The target was the YdhG-like domain-containing protein from Actinomycetes, or possibly a single domain of it.

Target sequence: MGKPQTVDEYIGGFAGQGRELLEQVRALVLDAVPAASEAIKWGHPAWVHPSGTILFMVSGHTKHANVVFTPSTREAFDADLADFATGKGSVKLPYGRPVPGDLLRRMMAFRVREHEDDGVLWM

Starting nanobody, numbered sequentially along the chain: QWQLVESGGGLVQAGGSLRLSCTASGFTVSLYYIGWYRQTAGNEREWVAFITSDGRTSYADSVKGRFTISRDNAKNTVYLQMNSLKPEDTAVYYCAAKPAGSYRLSWGQGTPVTVSS

Computed backbone of the complex, before any changes:
């Protein structure tokens, strides 16, 4: 009924392929960026670096999820993302298609390094 | 069941050094994220440093160049070497981990550090 306050509650509001995709992304983050903490920001899951900055977010929709990075991270992977629908910082992941785990892991690592090495904040 | 136990805290003069230890039981430290955090009264816990399973380390800006995190797998222990200590480093220091598929940090009991001027 109320807005989710945890990633568990957020994912619990999804079923079927949407829930499966969100669970896969969550598990991928735990493996790729174990230092990150989970949060809900503006109603959606966010992963937060120990320094306090948001690293990336996910939002679930009717037929797809968006995984959202900084514009600099998303742009660094333009060639690898040629077959995906993208926004300024986002990558659209249609439900029912394989999660591009290796690609997302590389993007997550890039985002972490740009923050830690170059001080890039969330926006 | 697993535990983290911090030790090595105490009273030290500014400019001095301390080595904190975080010893684990019930899990292998080299397989997981281990972070050091600190907290002063009335404030939120502040991240200090971490080490990941593949050995990557990172430090908060306030401690870079002064603190070093390391791991001794034979002793199942993670260390925080704190050099050039300042009164501002006075805090209770905690280690934390995400063992075995947990999405949440699990914490040790804390070890107090006081740096006098």
């Amino acid at each position: 009924m109320g807005k989710p306050q945890t990633v568990d509650e957020y994912i619990g509001g999804f079923a079927g392929q949407g829930r499966e995709l969100l669970e896969q992304v969550r598990a991928l983050v735990l493996d790729a960026v174990p230092a990150a903490s989970e949060a809900i920001k503006w109603g959606h899951p966010a992963w937060v670096h120990p320094s306090g900055t948001i690293l990336f977010m996910v939002s679930g929709h009717t037929k797809h999820a968006n995984v959202v990075f900084t514009p600099s991270t998303r742009e660094a992977f333009d060639a690898d993302l040629a077959d995906f629908a993208t926004g300024k910082g986002s990558v659209k992941l249609p439900y029912g298609r394989p999660v591009p785990g290796d690609l997302l892991r590389r993007m997550m690592a890039f985002r972490v390094r740009e923050h830690e090495d170059d001080g890039v904040l969330w926006m | 069941q697993w535990q983290l136990v911090e030790s090595g805290g105490g009273l030290v003069q500014a400019g001095g050094s301390l080595r904190l230890s975080c010893t684990a039981s019930g899990f292998t430290v080299s397989l997981y994220y281990i972070g050091w955090y600190r907290q002063t009264a009335g404030n939120e816990r502040e991240w200090v440093a971490f080490i990941t399973s593949d050995g990557r380390t990172s430090y908060a800006d306030s401690v870079k160049g002064r603190f070093t995190i390391s791991r001794d797998n034979a002793k199942n222990t993670v260390y925080l070497q704190m050099n050039s200590l300042k009164p501002e480093d006075t805090a209770v220091y905690y280690c934390a981990a995400k063992p075995a598929g947990s999405y949440r940090l699990s914490w040790g009991q804390g070890t107090p550090v006081t740096v006098s001027s």

All structures and binding outcomes described here were computed, and none was measured experimentally.

The first mutant, F50E in CDR2 of the nanobody, was predicted to bind far worse than the starting design. Phe50 had rested against Ala35 and Pro50, both in loops of the target, whereas the glutamate mutant could not be positioned reliably. These target residues are nonpolar, and a carboxylate beside them would probably have shed water without finding a partner for its charge.

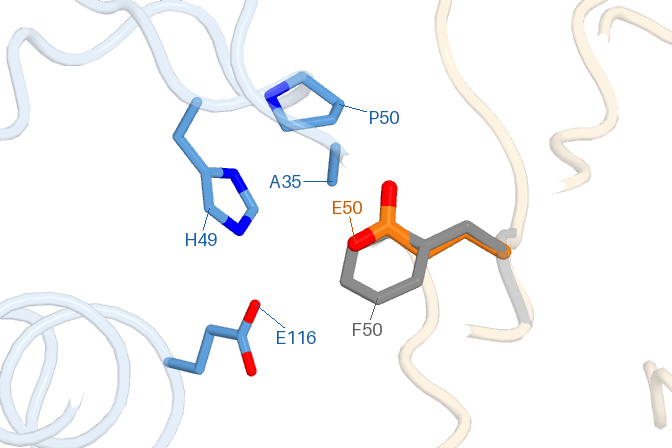
F50E is overlaid on the parent pose, with the old side chain in gray, the new one in orange, and target Ala35, His49, Pro50 and Glu116 in blue. The close-ups each come from a single predicted structure, whose polar contacts are dashed; the text goes by what most predictions agree on, which may be fewer bonds.

Computed binding also went down sharply with F50M. The packing of the phenyl ring against target Ala35 and Pro50 gave way to an uncertain binding arrangement. Since methionine is nonpolar but flexible, hydrophobicity alone appeared insufficient, and the flat, rigid shape of the ring may have mattered.

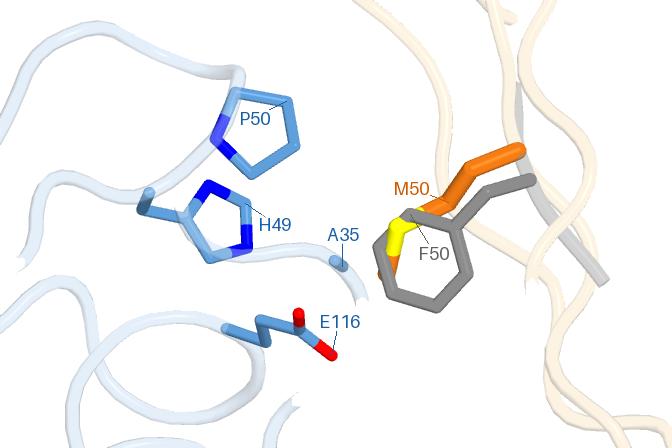
F50M is shown with target Ala35, His49, Pro50 and Glu116.

In CDR3, the replacement Y103M was expected to reduce affinity greatly. Tyr103 had lain against Arg26, Leu30 and Glu38 of the target, a mixed surface that can suit an aromatic ring with a polar tip. No dependable complex emerged with methionine, suggesting that the starting design relied on the tyrosine to settle into place.

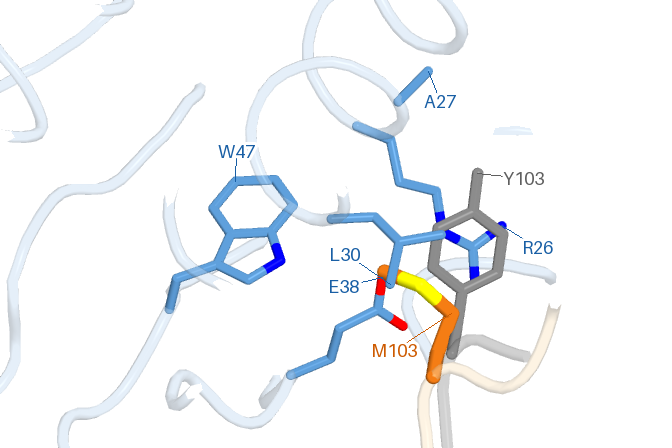
Y103M appears beside target Arg26, Leu30, Glu38 and Trp47.

K98W, also in CDR3, was predicted to weaken binding severely. Lys98 had donated hydrogen bonds to the target backbone at Pro34 and Ala36, but the placement of the tryptophan mutant was unresolved. A slender lysine can bring its amino group to backbone carbonyls that a bulky indole probably could not reach in the same way.

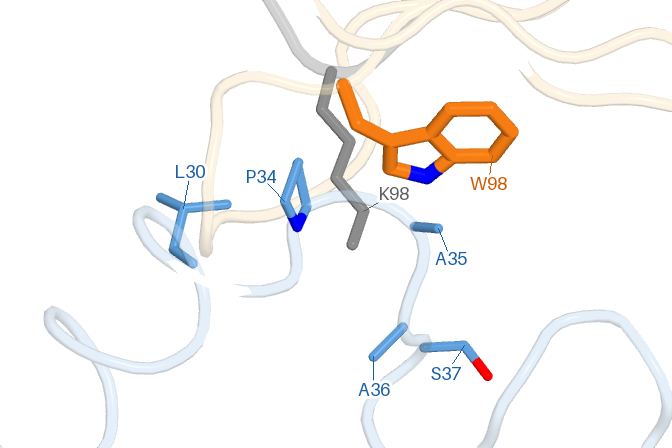
K98W is superimposed on the parent pose near target Pro34, Ala35, Ala36 and Ser37.

The Y103S mutant was predicted to bind much worse than the starting design. It lacked the ring that had covered target Arg26, Leu30 and Glu38, and it adopted no well-defined position. In this sequence, serine presumably offered too little surface to compensate. The starting design therefore remained the parent sequence.

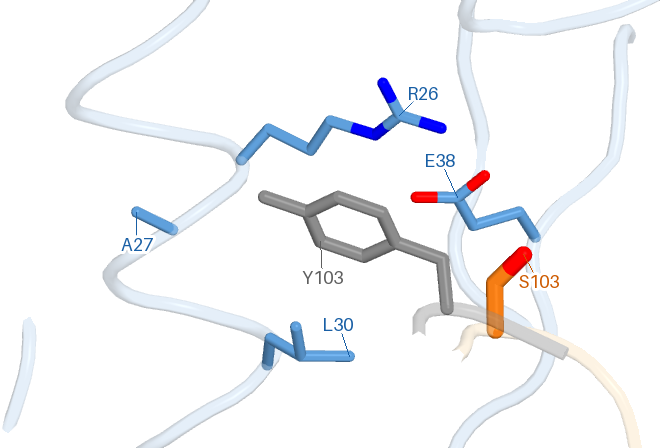
Y103S is drawn with target Arg26, Ala27, Leu30 and Glu38.

The CDR2 replacement T52I was expected to enhance affinity. Thr52 had only grazed target Pro34, whereas isoleucine packed against it. Both side chains are beta-branched, but isoleucine is larger and wholly nonpolar, which likely made it a better match for the proline ring. The predicted gain came despite the loss of a hydrogen bond from binder Ser58 to target Glu116, and T52I was carried forward in the parent sequence.

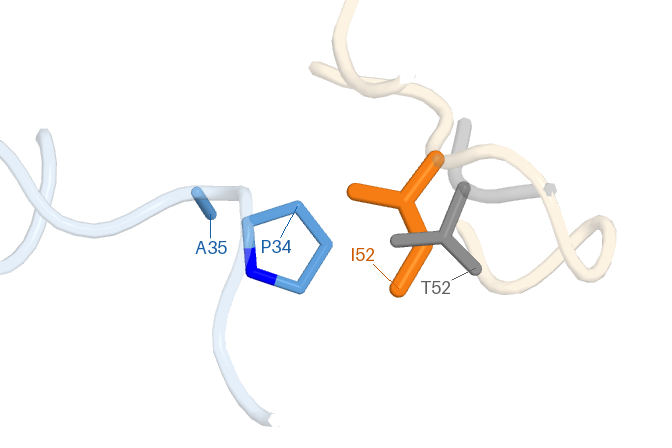
T52I is shown next to target Pro34 and Ala35.

With Y32F in CDR1, computed binding was essentially unchanged. Tyr32 had made only glancing contact with target Leu30 and Pro34, and phenylalanine settled against Pro34. The hydroxyl thus seemed dispensable here, but the closer packing brought no evident advantage, and the replacement was not kept.

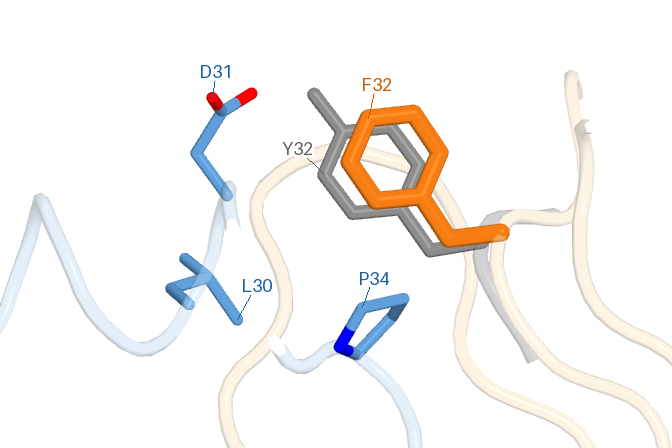
Y32F appears with target Leu30, Asp31 and Pro34.

Y103D was expected to hurt binding considerably. Where the CDR3 tyrosine had spanned target Arg26, Leu30 and Glu38, aspartate merely brushed Glu38. Bringing two carboxylates near each other was probably unfavorable, and new packing between binder Ser58 and target Glu116 did not make up the difference.

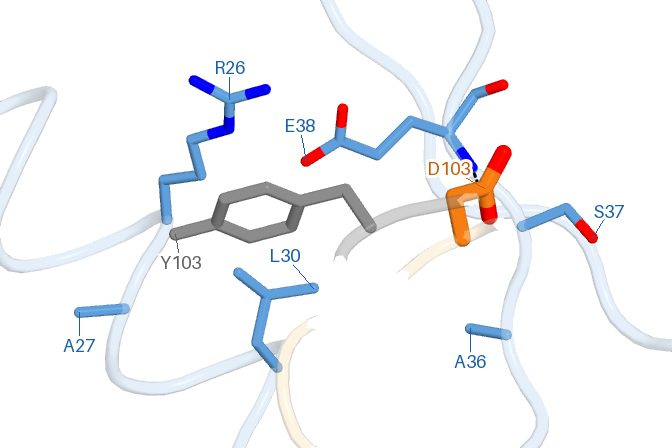
Y103D is shown among target Arg26, Leu30, Ser37 and Glu38.

Y103S, now made in the parent sequence carrying T52I, was predicted to strengthen binding. The tyrosine's packing against target Arg26, Leu30 and Glu38 shrank to marginal contact with Leu30 and Glu38, so the contacts did not explain the gain. The same replacement had been strongly unfavorable before T52I. One possibility is that Ile52 anchored the nanobody well enough to make the ring unnecessary, while neutral serine avoided the repulsion suspected for aspartate. The parent sequence became T52I+Y103S.

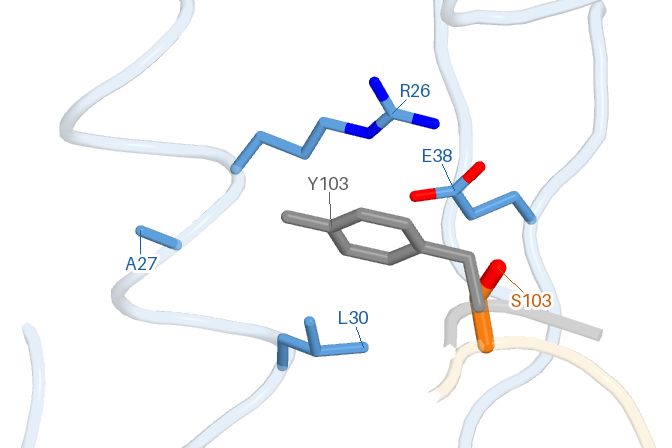
Y103S is seen alongside target Arg26, Ala27, Leu30 and Glu38.

Computed binding fell steeply with Y33F in CDR1. Tyr33 had packed against target Pro34, Ala35 and Pro50, and phenylalanine retained Ala35 and Pro50 but not Pro34. Binder Tyr32 also lost its hold on Pro34, and the salt bridge from binder Arg56 to target Asp117 disappeared. The hydroxyl may have helped to seat the loop, although no hydrogen bond was identified for it.

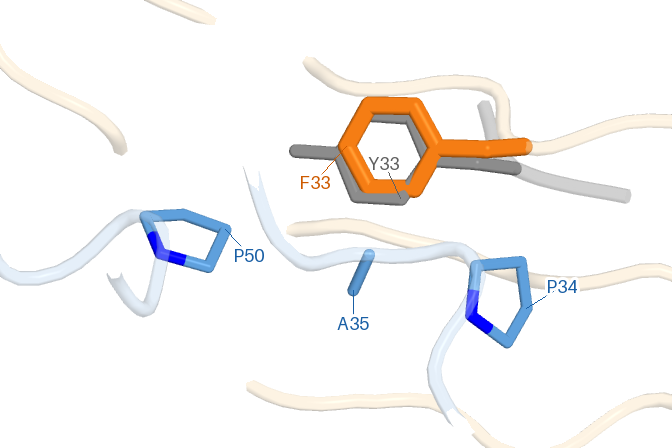
Y33F is drawn beside target Pro34, Ala35 and Pro50.

The T57K mutant, altered in CDR2, was predicted to bind about as well as the parent sequence. Neither threonine nor lysine made lasting contact with the target, so the added positive charge presumably remained in solvent. Thr57 was retained.

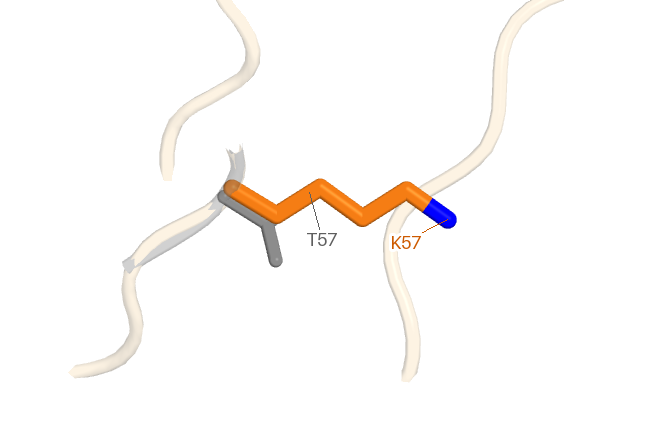
T57K is shown with no target residue near enough to be drawn.

In CDR3, G101S was expected to reduce affinity substantially. Gly101 had lightly touched target Leu30, and serine made no persistent contact. Elsewhere, binder Tyr32 came away from target Pro34, and binder Arg56 lost its salt bridges to target Glu116 and Asp117. Glycine permits backbone conformations that other residues disfavor, so these wider losses may have reflected a reshaped loop that shifted the nanobody.

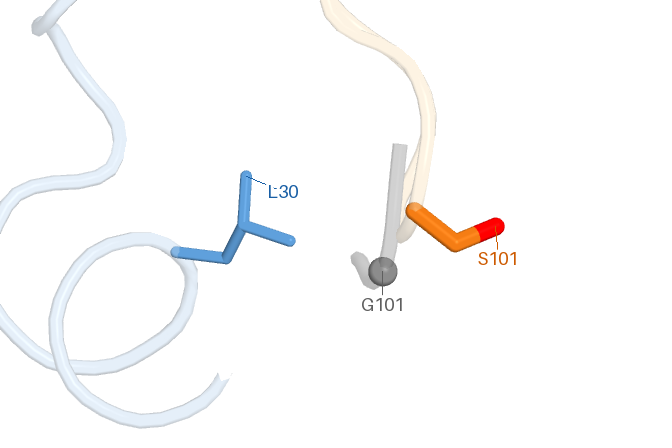
G101S appears with target Leu30.

Y32A was predicted to weaken binding markedly. In the current parent sequence, Tyr32 of CDR1 leaned on target Pro34, whereas alanine did not stably engage the target. Neighboring Tyr33 also lost its packing against target Pro50. A methyl group was probably too short to reach Pro34 and help steady the loop.

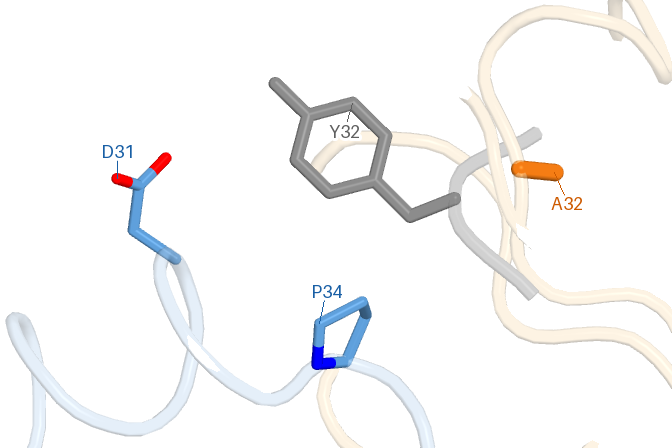
Y32A is shown near target Asp31 and Pro34.

With Y32K, computed binding went up. Lysine preserved the tyrosine's packing against target Pro34 and added both a salt bridge to target Asp31 and a hydrogen bond to its backbone. Together with the phenylalanine and alanine mutants, this suggested that the position needed reach more than aromaticity. The methylene chain could stand in for the ring while the charged tip engaged an acidic residue on a target helix. The parent sequence became Y32K+T52I+Y103S.

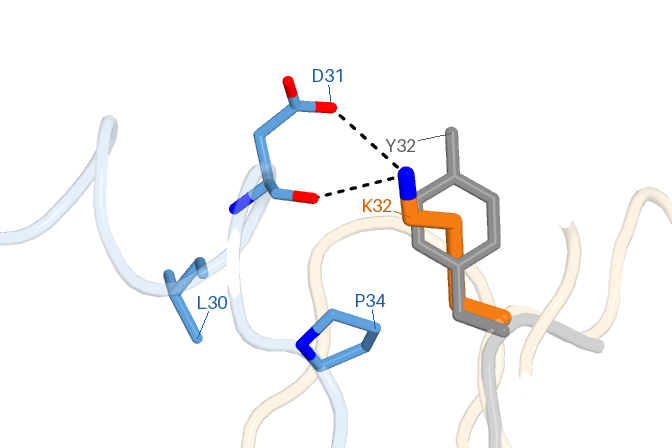
Y32K is drawn with target Leu30, Asp31 and Pro34.

The CDR2 replacement R56Y was expected neither to help nor to hurt appreciably. Arg56 had packed against target Glu116 and formed salt bridges with Glu116 and Asp117, though it lay near the like charge of target Arg113. Tyrosine kept the packing and hydrogen-bonded to Glu116. Binder Ser58 exchanged its packing on Glu116 for a hydrogen bond, binder Lys64 gained a hydrogen bond to the Glu116 backbone, and binder Ser103 packed against target Glu38. These gains, with relief of the repulsion, plausibly balanced the lost salt bridges. Arg56 stayed in the parent sequence.

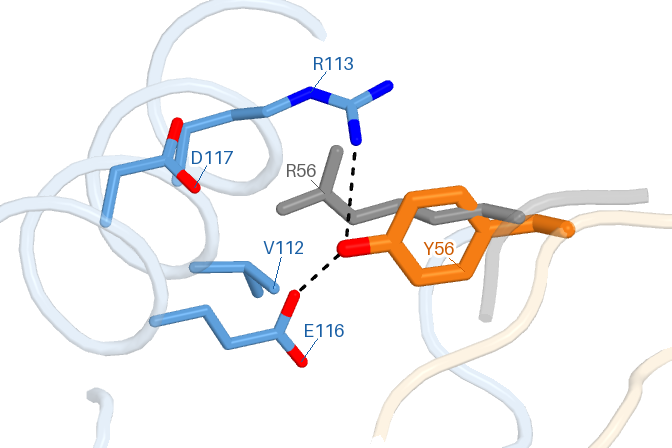
R56Y is seen with target Val112, Arg113, Glu116 and Asp117.

The F50V mutant was predicted to bind far worse than the parent sequence. Without the CDR2 phenyl ring against target Ala35 and Pro50, no trustworthy arrangement of the complex was obtained. Valine is nonpolar but short, and the result agreed with those for glutamate and methionine in pointing to a need for a broad aromatic face.

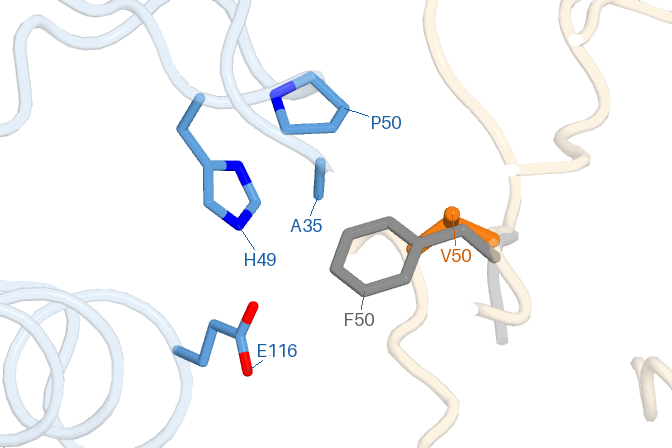
F50V appears beside target Ala35, His49, Pro50 and Glu116.

A large drop in computed binding followed Y33A in CDR1. Tyr33 had covered target Pro34 and Ala35, and the alanine mutant could not be placed with any certainty. Since removing only the hydroxyl had also been costly, the whole tyrosine side chain seemed to be needed.

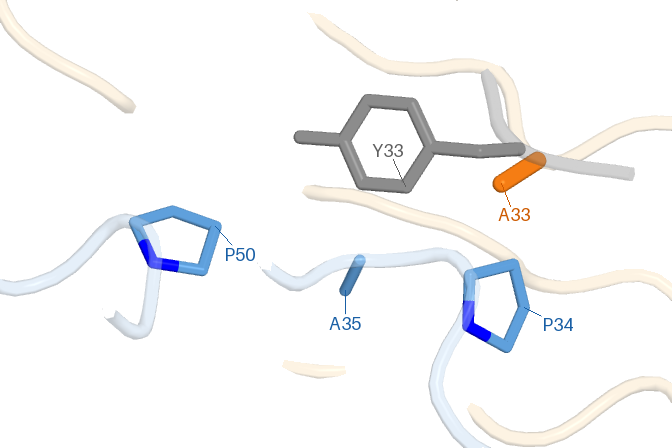
Y33A is overlaid on the parent pose with target Pro34, Ala35 and Pro50.

The best design overall was Y32K+T52I+Y103S. It was predicted to bind far better than the starting nanobody, and its interface was modelled with confidence.

Final sequence: QWQLVESGGGLVQAGGSLRLSCTASGFTVSLKYIGWYRQTAGNEREWVAFIISDGRTSYADSVKGRFTISRDNAKNTVYLQMNSLKPEDTAVYYCAAKPAGSSRLSWGQGTPVTVSS

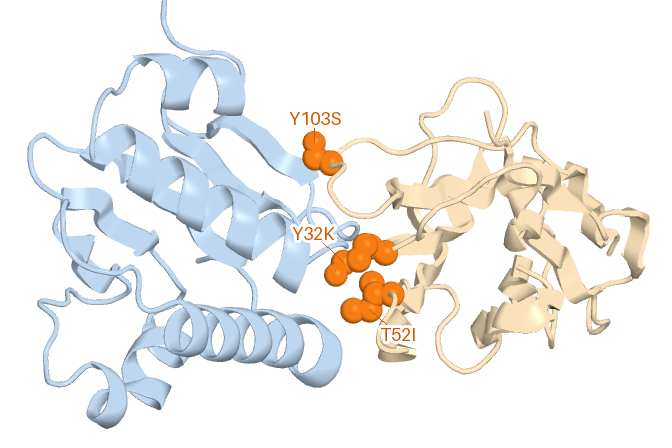
The whole final complex is shown with the target in pale blue, the binder in pale orange, and the side chains changed by Y32K+T52I+Y103S as orange spheres.

Taken together, the predictions favored a binder that covered the target loops at Pro34, Ala35 and Pro50 with aromatic and aliphatic side chains. Binder Tyr33 and Phe50 were central, and neither tolerated any replacement tried. At binder position 52, nonpolar isoleucine was preferred to threonine beside target Pro34. The nanobody's framework Trp47 added packing against target His49, Pro50 and Ser51, although it was never varied.

Around this core, the predictions favored long side chains with polar ends. Binder Lys98 reached the target backbone at Pro34 and Ala36, and binder Lys32 combined packing on Pro34 with charge pairing to target Asp31. At binder position 56, arginine and tyrosine served about equally against target Glu116, with binder Ser58 alongside. Position 103 depended on its context, with tyrosine preferred in the starting design and serine once Ile52 was present.

The binder changes that the predictions argued against were removing the ring at position 50, trimming Tyr33 even by its hydroxyl, shortening residue 32 to alanine, exchanging Lys98 for a bulky aromatic, adding a side chain at Gly101, and placing an acid at position 103 near target Glu38.